The target is a bacterial DNA-binding transcriptional regulator of the ArsR family.

Target sequence: MSLTHVFKALGDDTRRQILKLLRARDLTAGEIAAHFAVSWPTISHHLNVLKQAQLVQDYRRGQNIYYTLNTTVFQEVVAWAMDFAAGAVNVERPATGNGEKGSERSERPWQRTPQVKPTTFPGEV

Starting binder sequence: SEELRRIIAAARVALRILEDLHDIEAGLIRREARRGRDVREDYRRLREFRRDIDDARRQLRRLERIAAAQQ

All structures and binding outcomes here are computed predictions, not laboratory measurements.

## Step 1: A10->D

Which is predicted to bind more strongly, the A10->D variant or its parent, the starting binder?

Result: Neither; they look equivalent, and the parent stays. Neither side chain makes steady target contact from this helix 1 position, which may be why the charge is tolerated.

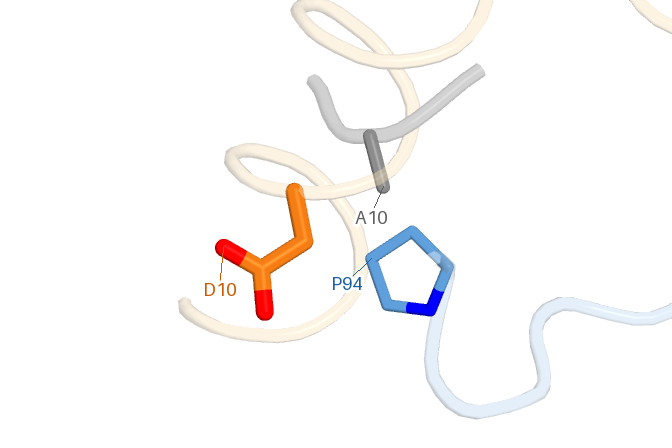
A10->D near target P94, with the old side chain gray, the new one orange and target residues blue. These views use one predicted model apiece and draw its polar contacts as dashes; a bond that most other predictions lack is treated as absent in the text.

## Step 2: F49->V

In which direction does F49->V shift predicted affinity?

Result: Neither direction, so the parent stays. On binder helix 2, F49 rests against target A81 and M82, whereas valine meets target V78 in a shifted pose. New contacts from binder A14, L18 and L21 may offset losing the ring.

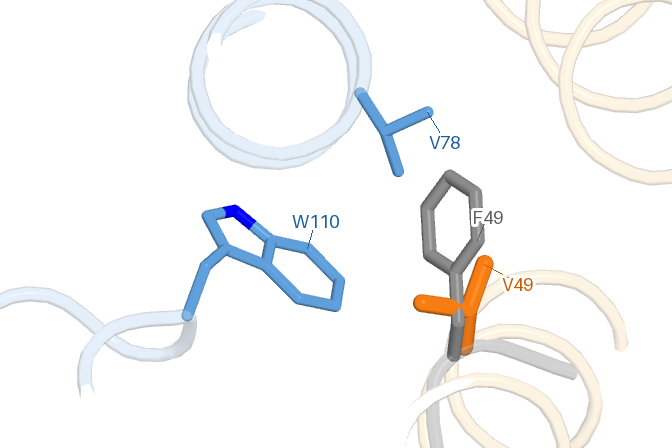
F49->V near target V78 and W110, with the parent overlaid on the new pose.

## Step 3: I17->K

If we swap in I17->K, does the binder hold the target any differently?

Result: Yes, its predicted hold is far weaker, and the parent stays. Binder I17, on helix 1, lies against target L10 and R16. The variant cannot be placed reliably, plausibly because lysine brings positive charge beside a hydrocarbon side chain and an arginine.

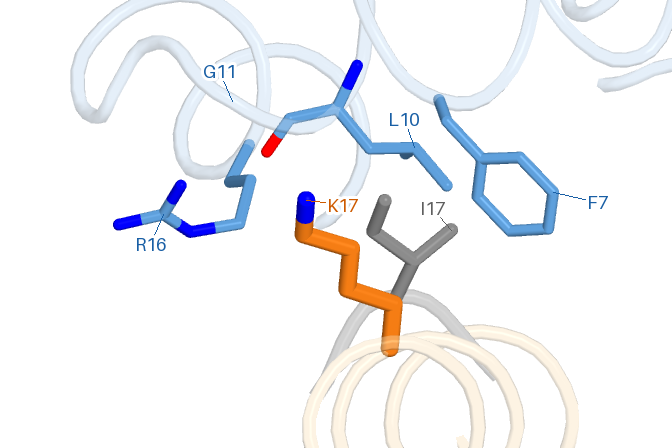
I17->K among target F7, L10, G11 and R16.

## Step 4: D55->E, A56->N, Q59->I

Are D55->E, A56->N and Q59->I together enhancing, neutral or detrimental for predicted affinity?

Result: Enhancing; this becomes the parent. These helix 2 positions previously lacked steady contacts. Now E55 touches target V89, N56 hydrogen-bonds to the backbone of target A85, and I59 meets target E92. The extended interface probably helps, though no single replacement can be credited.

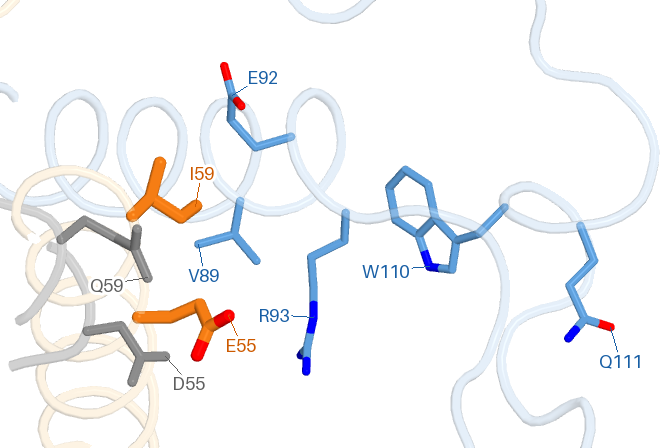
D55->E and Q59->I near target V89, E92 and R93.

## Step 5: E55->D

Can E55->D be regarded as beneficial for engaging the target?

Result: No, it is predicted to be inconsequential, and E55 stays. The shorter acid still reaches target V89, suggesting that the previous gain owes more to binder N56, I59 or both.

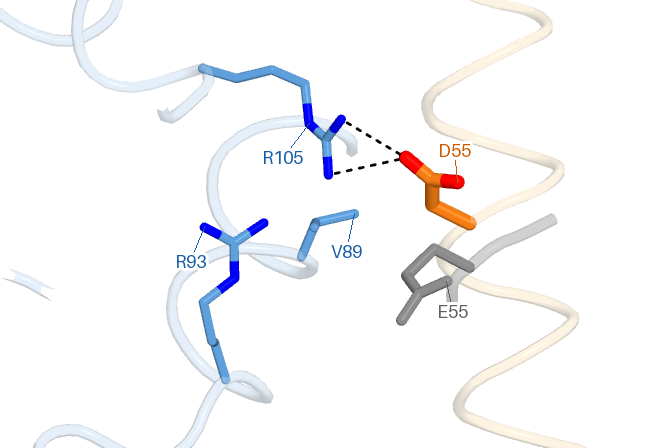
E55->D near target V89, R93 and R105.

## Step 6: R16->K, I24->V, R45->A

Which should bind more strongly, the parent or a variant with R16->K, I24->V and R45->A?

Result: The parent, by a wide predicted margin, so it stays. Binder I24 nestles against target L19, K20 and F74; in the variant's different pose, valine only grazes target R23 and A24. Binder position 16 trades one like-charged neighbor, target R16, for another, R23. Binder position 45 goes from brushing target M82 to contacting target R108. The individual effects cannot be separated.

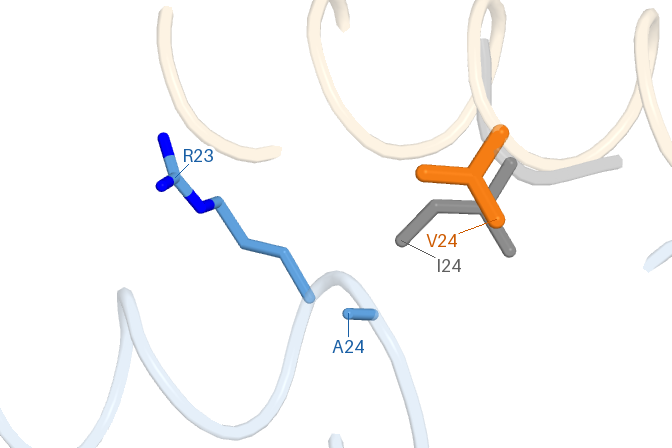
I24->V near target R23 and A24, with the parent overlaid on the new pose.

## Step 7: I24->V, N56->L, I59->Y

Which way do I24->V, N56->L and I59->Y move predicted affinity?

Result: Downward; the parent stays. Binder positions 24 and 59 keep their target partners. Leucine at 56 touches target A88 and V89, but its side chain cannot hydrogen-bond to target A85, which also loses contact with binder F49. These losses may contribute, as may valine's smaller size.

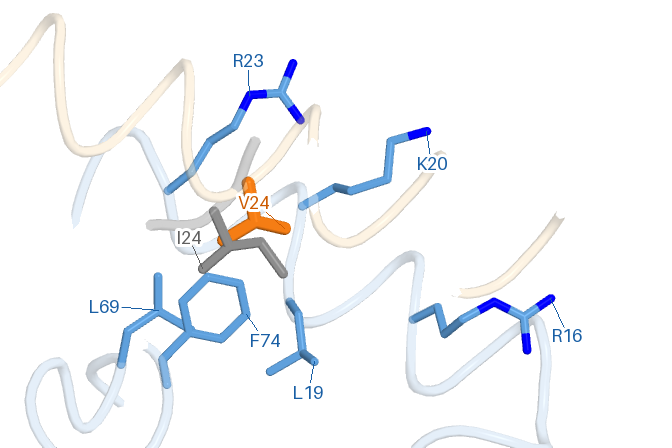
I24->V among target L19, K20, R23 and F74.

## Step 8: L63->Y

Does swapping in L63->Y change the binder's hold?

Result: Yes, it is predicted to hold on better and becomes the parent. Leucine, late in helix 2, has no steady contact, while the longer, polar tyrosine hydrogen-bonds to target E92. The pose shifts and binder L28 gains contact with target R23; either contact could help.

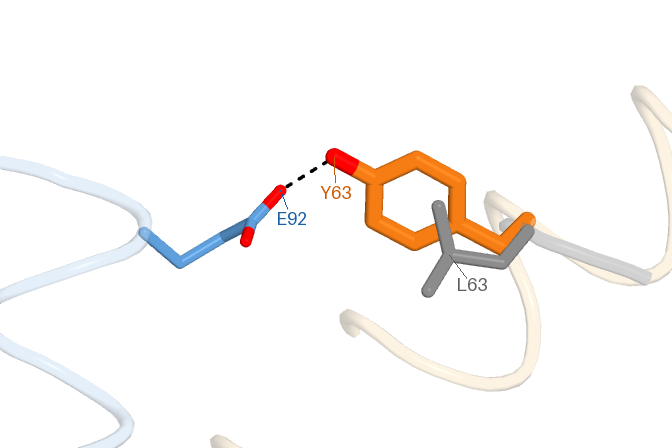
L63->Y beside target E92.

## Step 9: N56->R

Is N56->R enhancing, neutral or detrimental for predicted affinity?

Result: Neutral; N56 stays. Asparagine bonds to the target backbone at A85, whereas arginine bonds at F84 and lies against both residues. One backbone hydrogen bond apparently substitutes for another.

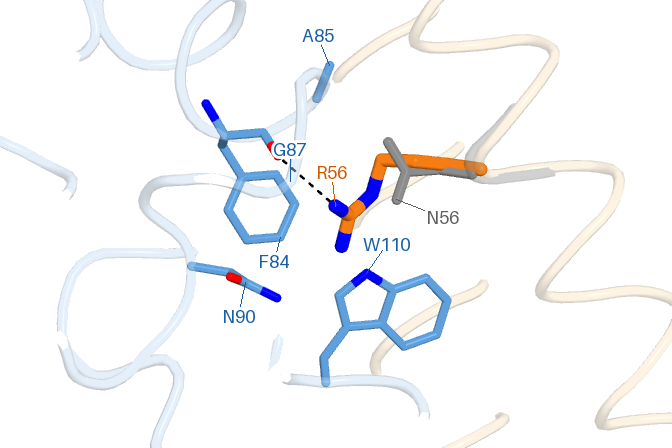
N56->R near target F84 and A85, with the parent overlaid on the new pose.

## Step 10: L18->Y, R35->S, F49->W

Do L18->Y, R35->S and F49->W benefit target engagement?

Result: No, they are predicted to be highly detrimental, and the parent stays. Binder position 18 keeps target A81 but exchanges F84 for A85. Position 49 keeps target M82 but exchanges A81 and A85 for V78. Position 35 has no steady contact either way. The larger rings may fit poorly against this target helix, though neither is tested alone.

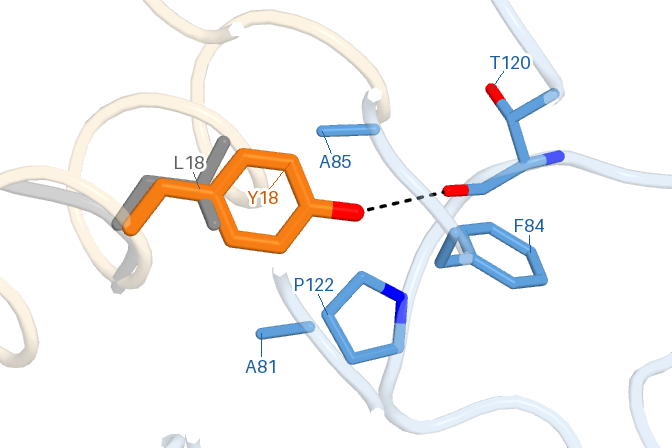
L18->Y near target A81, F84 and A85.

## Step 11: E55->Y

How does E55->Y rank against the parent?

Result: The parent is predicted to bind more strongly and stays. Both side chains touch target V89, so the contacts do not explain the drop. With aspartate also tolerated, this position may prefer an acid to a bulky ring.

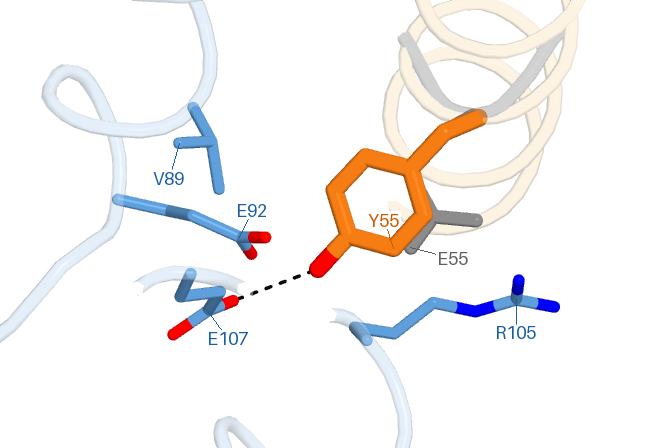
E55->Y near target V89, E92 and R105, with the parent overlaid on the new pose.

## Step 12: Y63->R

In which direction does Y63->R shift predicted affinity?

Result: Neither; Y63 stays. Arginine only brushes target E92, losing tyrosine's hydrogen bond. A new salt bridge from binder D52 to target R105 may compensate.

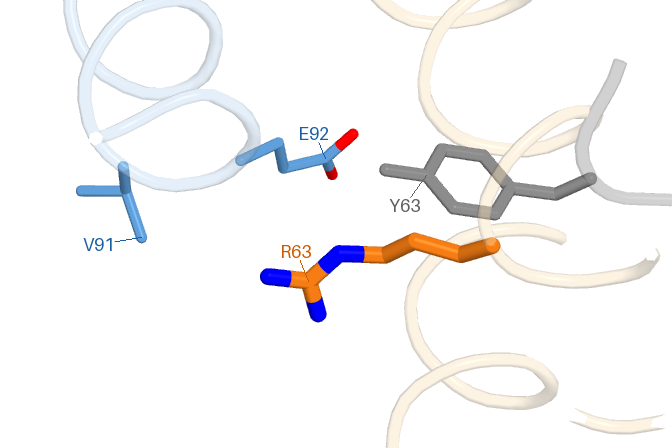
Y63->R near target V91 and E92.

## Step 13: L21->Y, R45->M, I59->K

With L21->Y, R45->M and I59->K swapped in, does the binder hold on differently?

Result: Yes, it loses much of its predicted hold; the parent stays. Binder L21 sits among the hydrophobic target residues L10, F74 and V77. In a different pose, tyrosine meets target R23, L69 and T71 instead. Position 59 moves from target E92 to M82, and position 45 grazes target R105 instead of M82. Tyrosine may be too large or polar for leucine's site, but its effect is not isolated.

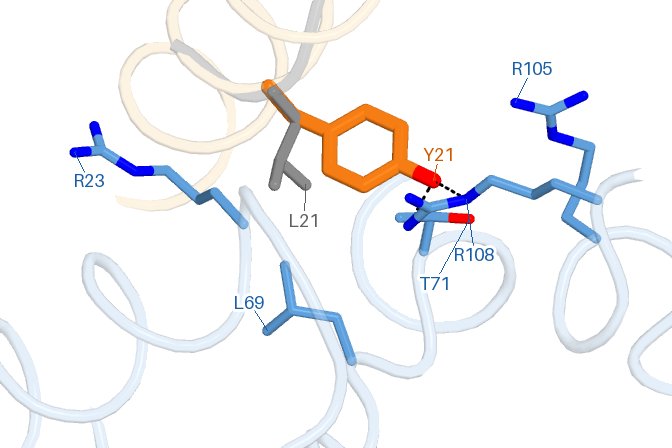
L21->Y near target R23, L69 and T71, with the parent overlaid on the new pose.

## Step 14: E25->N

How would you classify E25->N for predicted affinity: enhancing, neutral or detrimental?

Result: Strongly detrimental; the parent stays. Binder E25, on helix 1, touches target V78 and hydrogen-bonds to target Q75. Asparagine keeps the first contact but loses the bond, probably because it is shorter. Binder D23 and L28 also lose contacts with target R23.

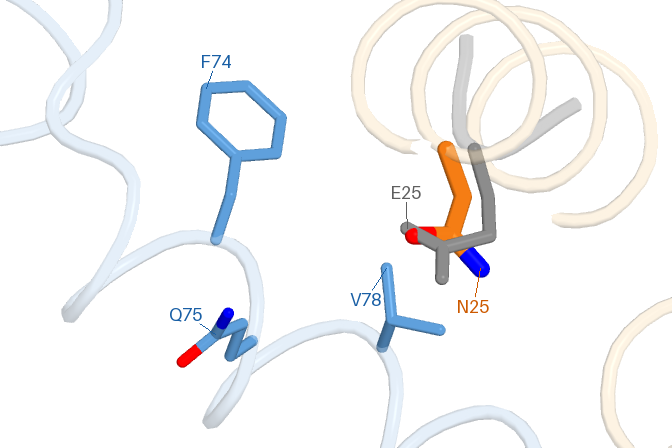
E25->N near target F74, Q75 and V78.

## Step 15: E25->Q

Can E25->Q be regarded as beneficial for engaging the target?

Result: Yes, it is predicted to be beneficial and becomes the parent. Glutamine preserves glutamate's length, its bond to target Q75 and its contact with target V78. Since the partners are unchanged, the gain may come from having no charge to bury beside a hydrophobic surface.

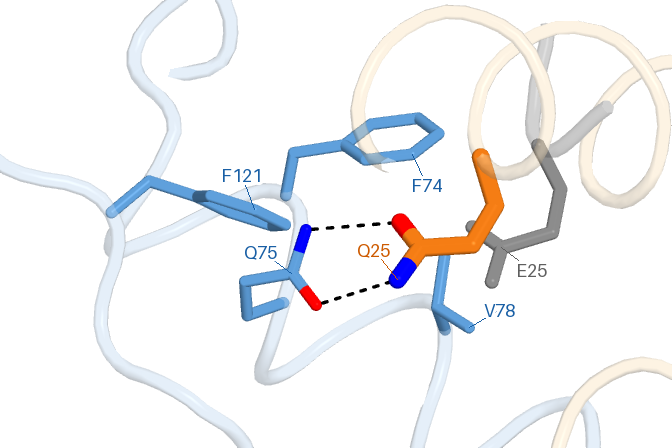
E25->Q near target F74, Q75, V78 and F121.

## Step 16: Q25->L, R45->W, D52->Y

Which should bind more strongly, the parent or a variant with Q25->L, R45->W and D52->Y?

Result: The parent is predicted to be far stronger and stays. Leucine keeps target V78 and adds W110, but cannot bond to Q75. Position 45 moves from target M82 to V78. Position 52 leaves target A85 and A86 for M82 and P94, bonding to the M82 backbone. Losing the Q75 bond may matter, as with asparagine, but so may the two large rings.

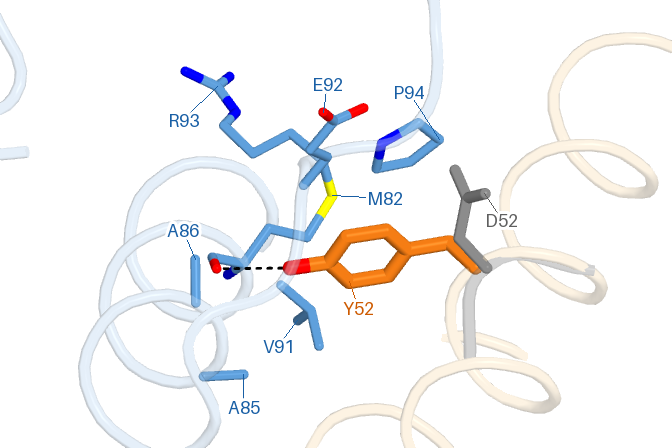
D52->Y near target M82, A85, A86 and P94, with the parent overlaid on the new pose.

## Step 17: L46->A

Which way does L46->A move predicted affinity?

Result: Sharply downward; the parent stays. Binder L46 only grazes target M82 and alanine has no steady contact, so direct contact explains little. Leucine may instead brace the binder's helices: without it the pose shifts, and binder D23 and Q25 lose their hydrogen bonds to target R23 and Q75.

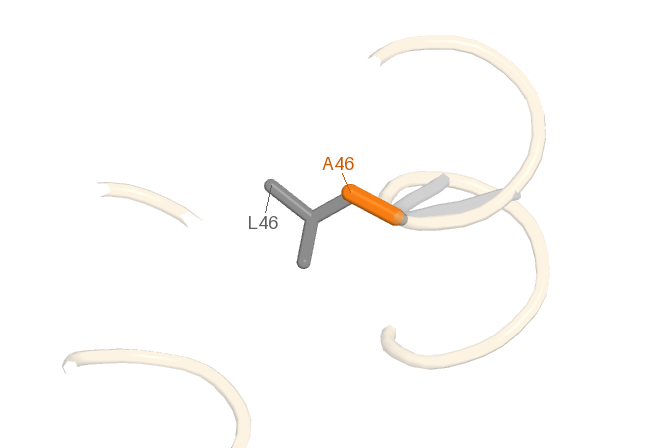
L46->A with the parent overlaid on the new pose and no target residue near enough to draw.

## What this target wants

The best design carries E25->Q, D55->E, A56->N, Q59->I and L63->Y, and is predicted to bind far better than the start.

Final binder sequence: SEELRRIIAAARVALRILEDLHDIQAGLIRREARRGRDVREDYRRLREFRRDIDENRRILRRYERIAAAQQ

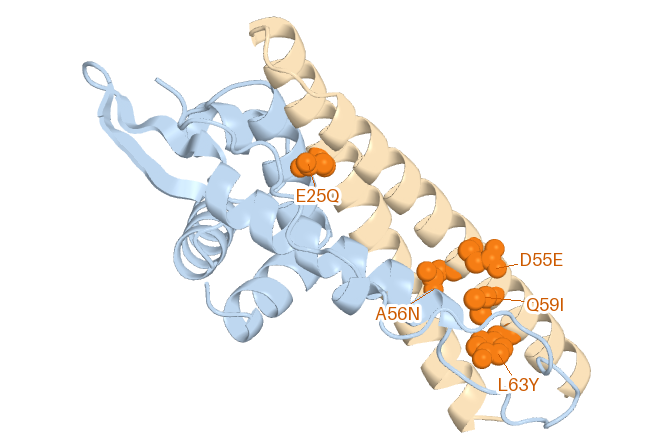
The final complex, with the target pale blue, the binder pale orange and changed side chains as orange spheres.

The predictions favor an aliphatic face on binder helix 1, where I17, L18, L21, I24 and L28 cover target residues including L10, L19, F74, V77 and A81. Alongside, the binder acids D20 and D23 pair with target K20, and D20 also with target R16. Binder position 25 does best with glutamine, neutral and long enough to reach target Q75.

On helix 2, they favor phenylalanine or valine at 49, an acid at 55, a side chain at 56 that can donate a hydrogen bond to the target backbone, and leucine retained at 46. Tyrosine or arginine serves at 63, although neither Y63 nor I59 shows a steady contact in the final model.

The predictions argue against lysine at 17, a shortened side chain at 25 or 46, and tyrosine at 55. Larger rings at 18, 21, 45, 49 and 52 and valine at 24 also warrant caution, though they appear only in combined replacements.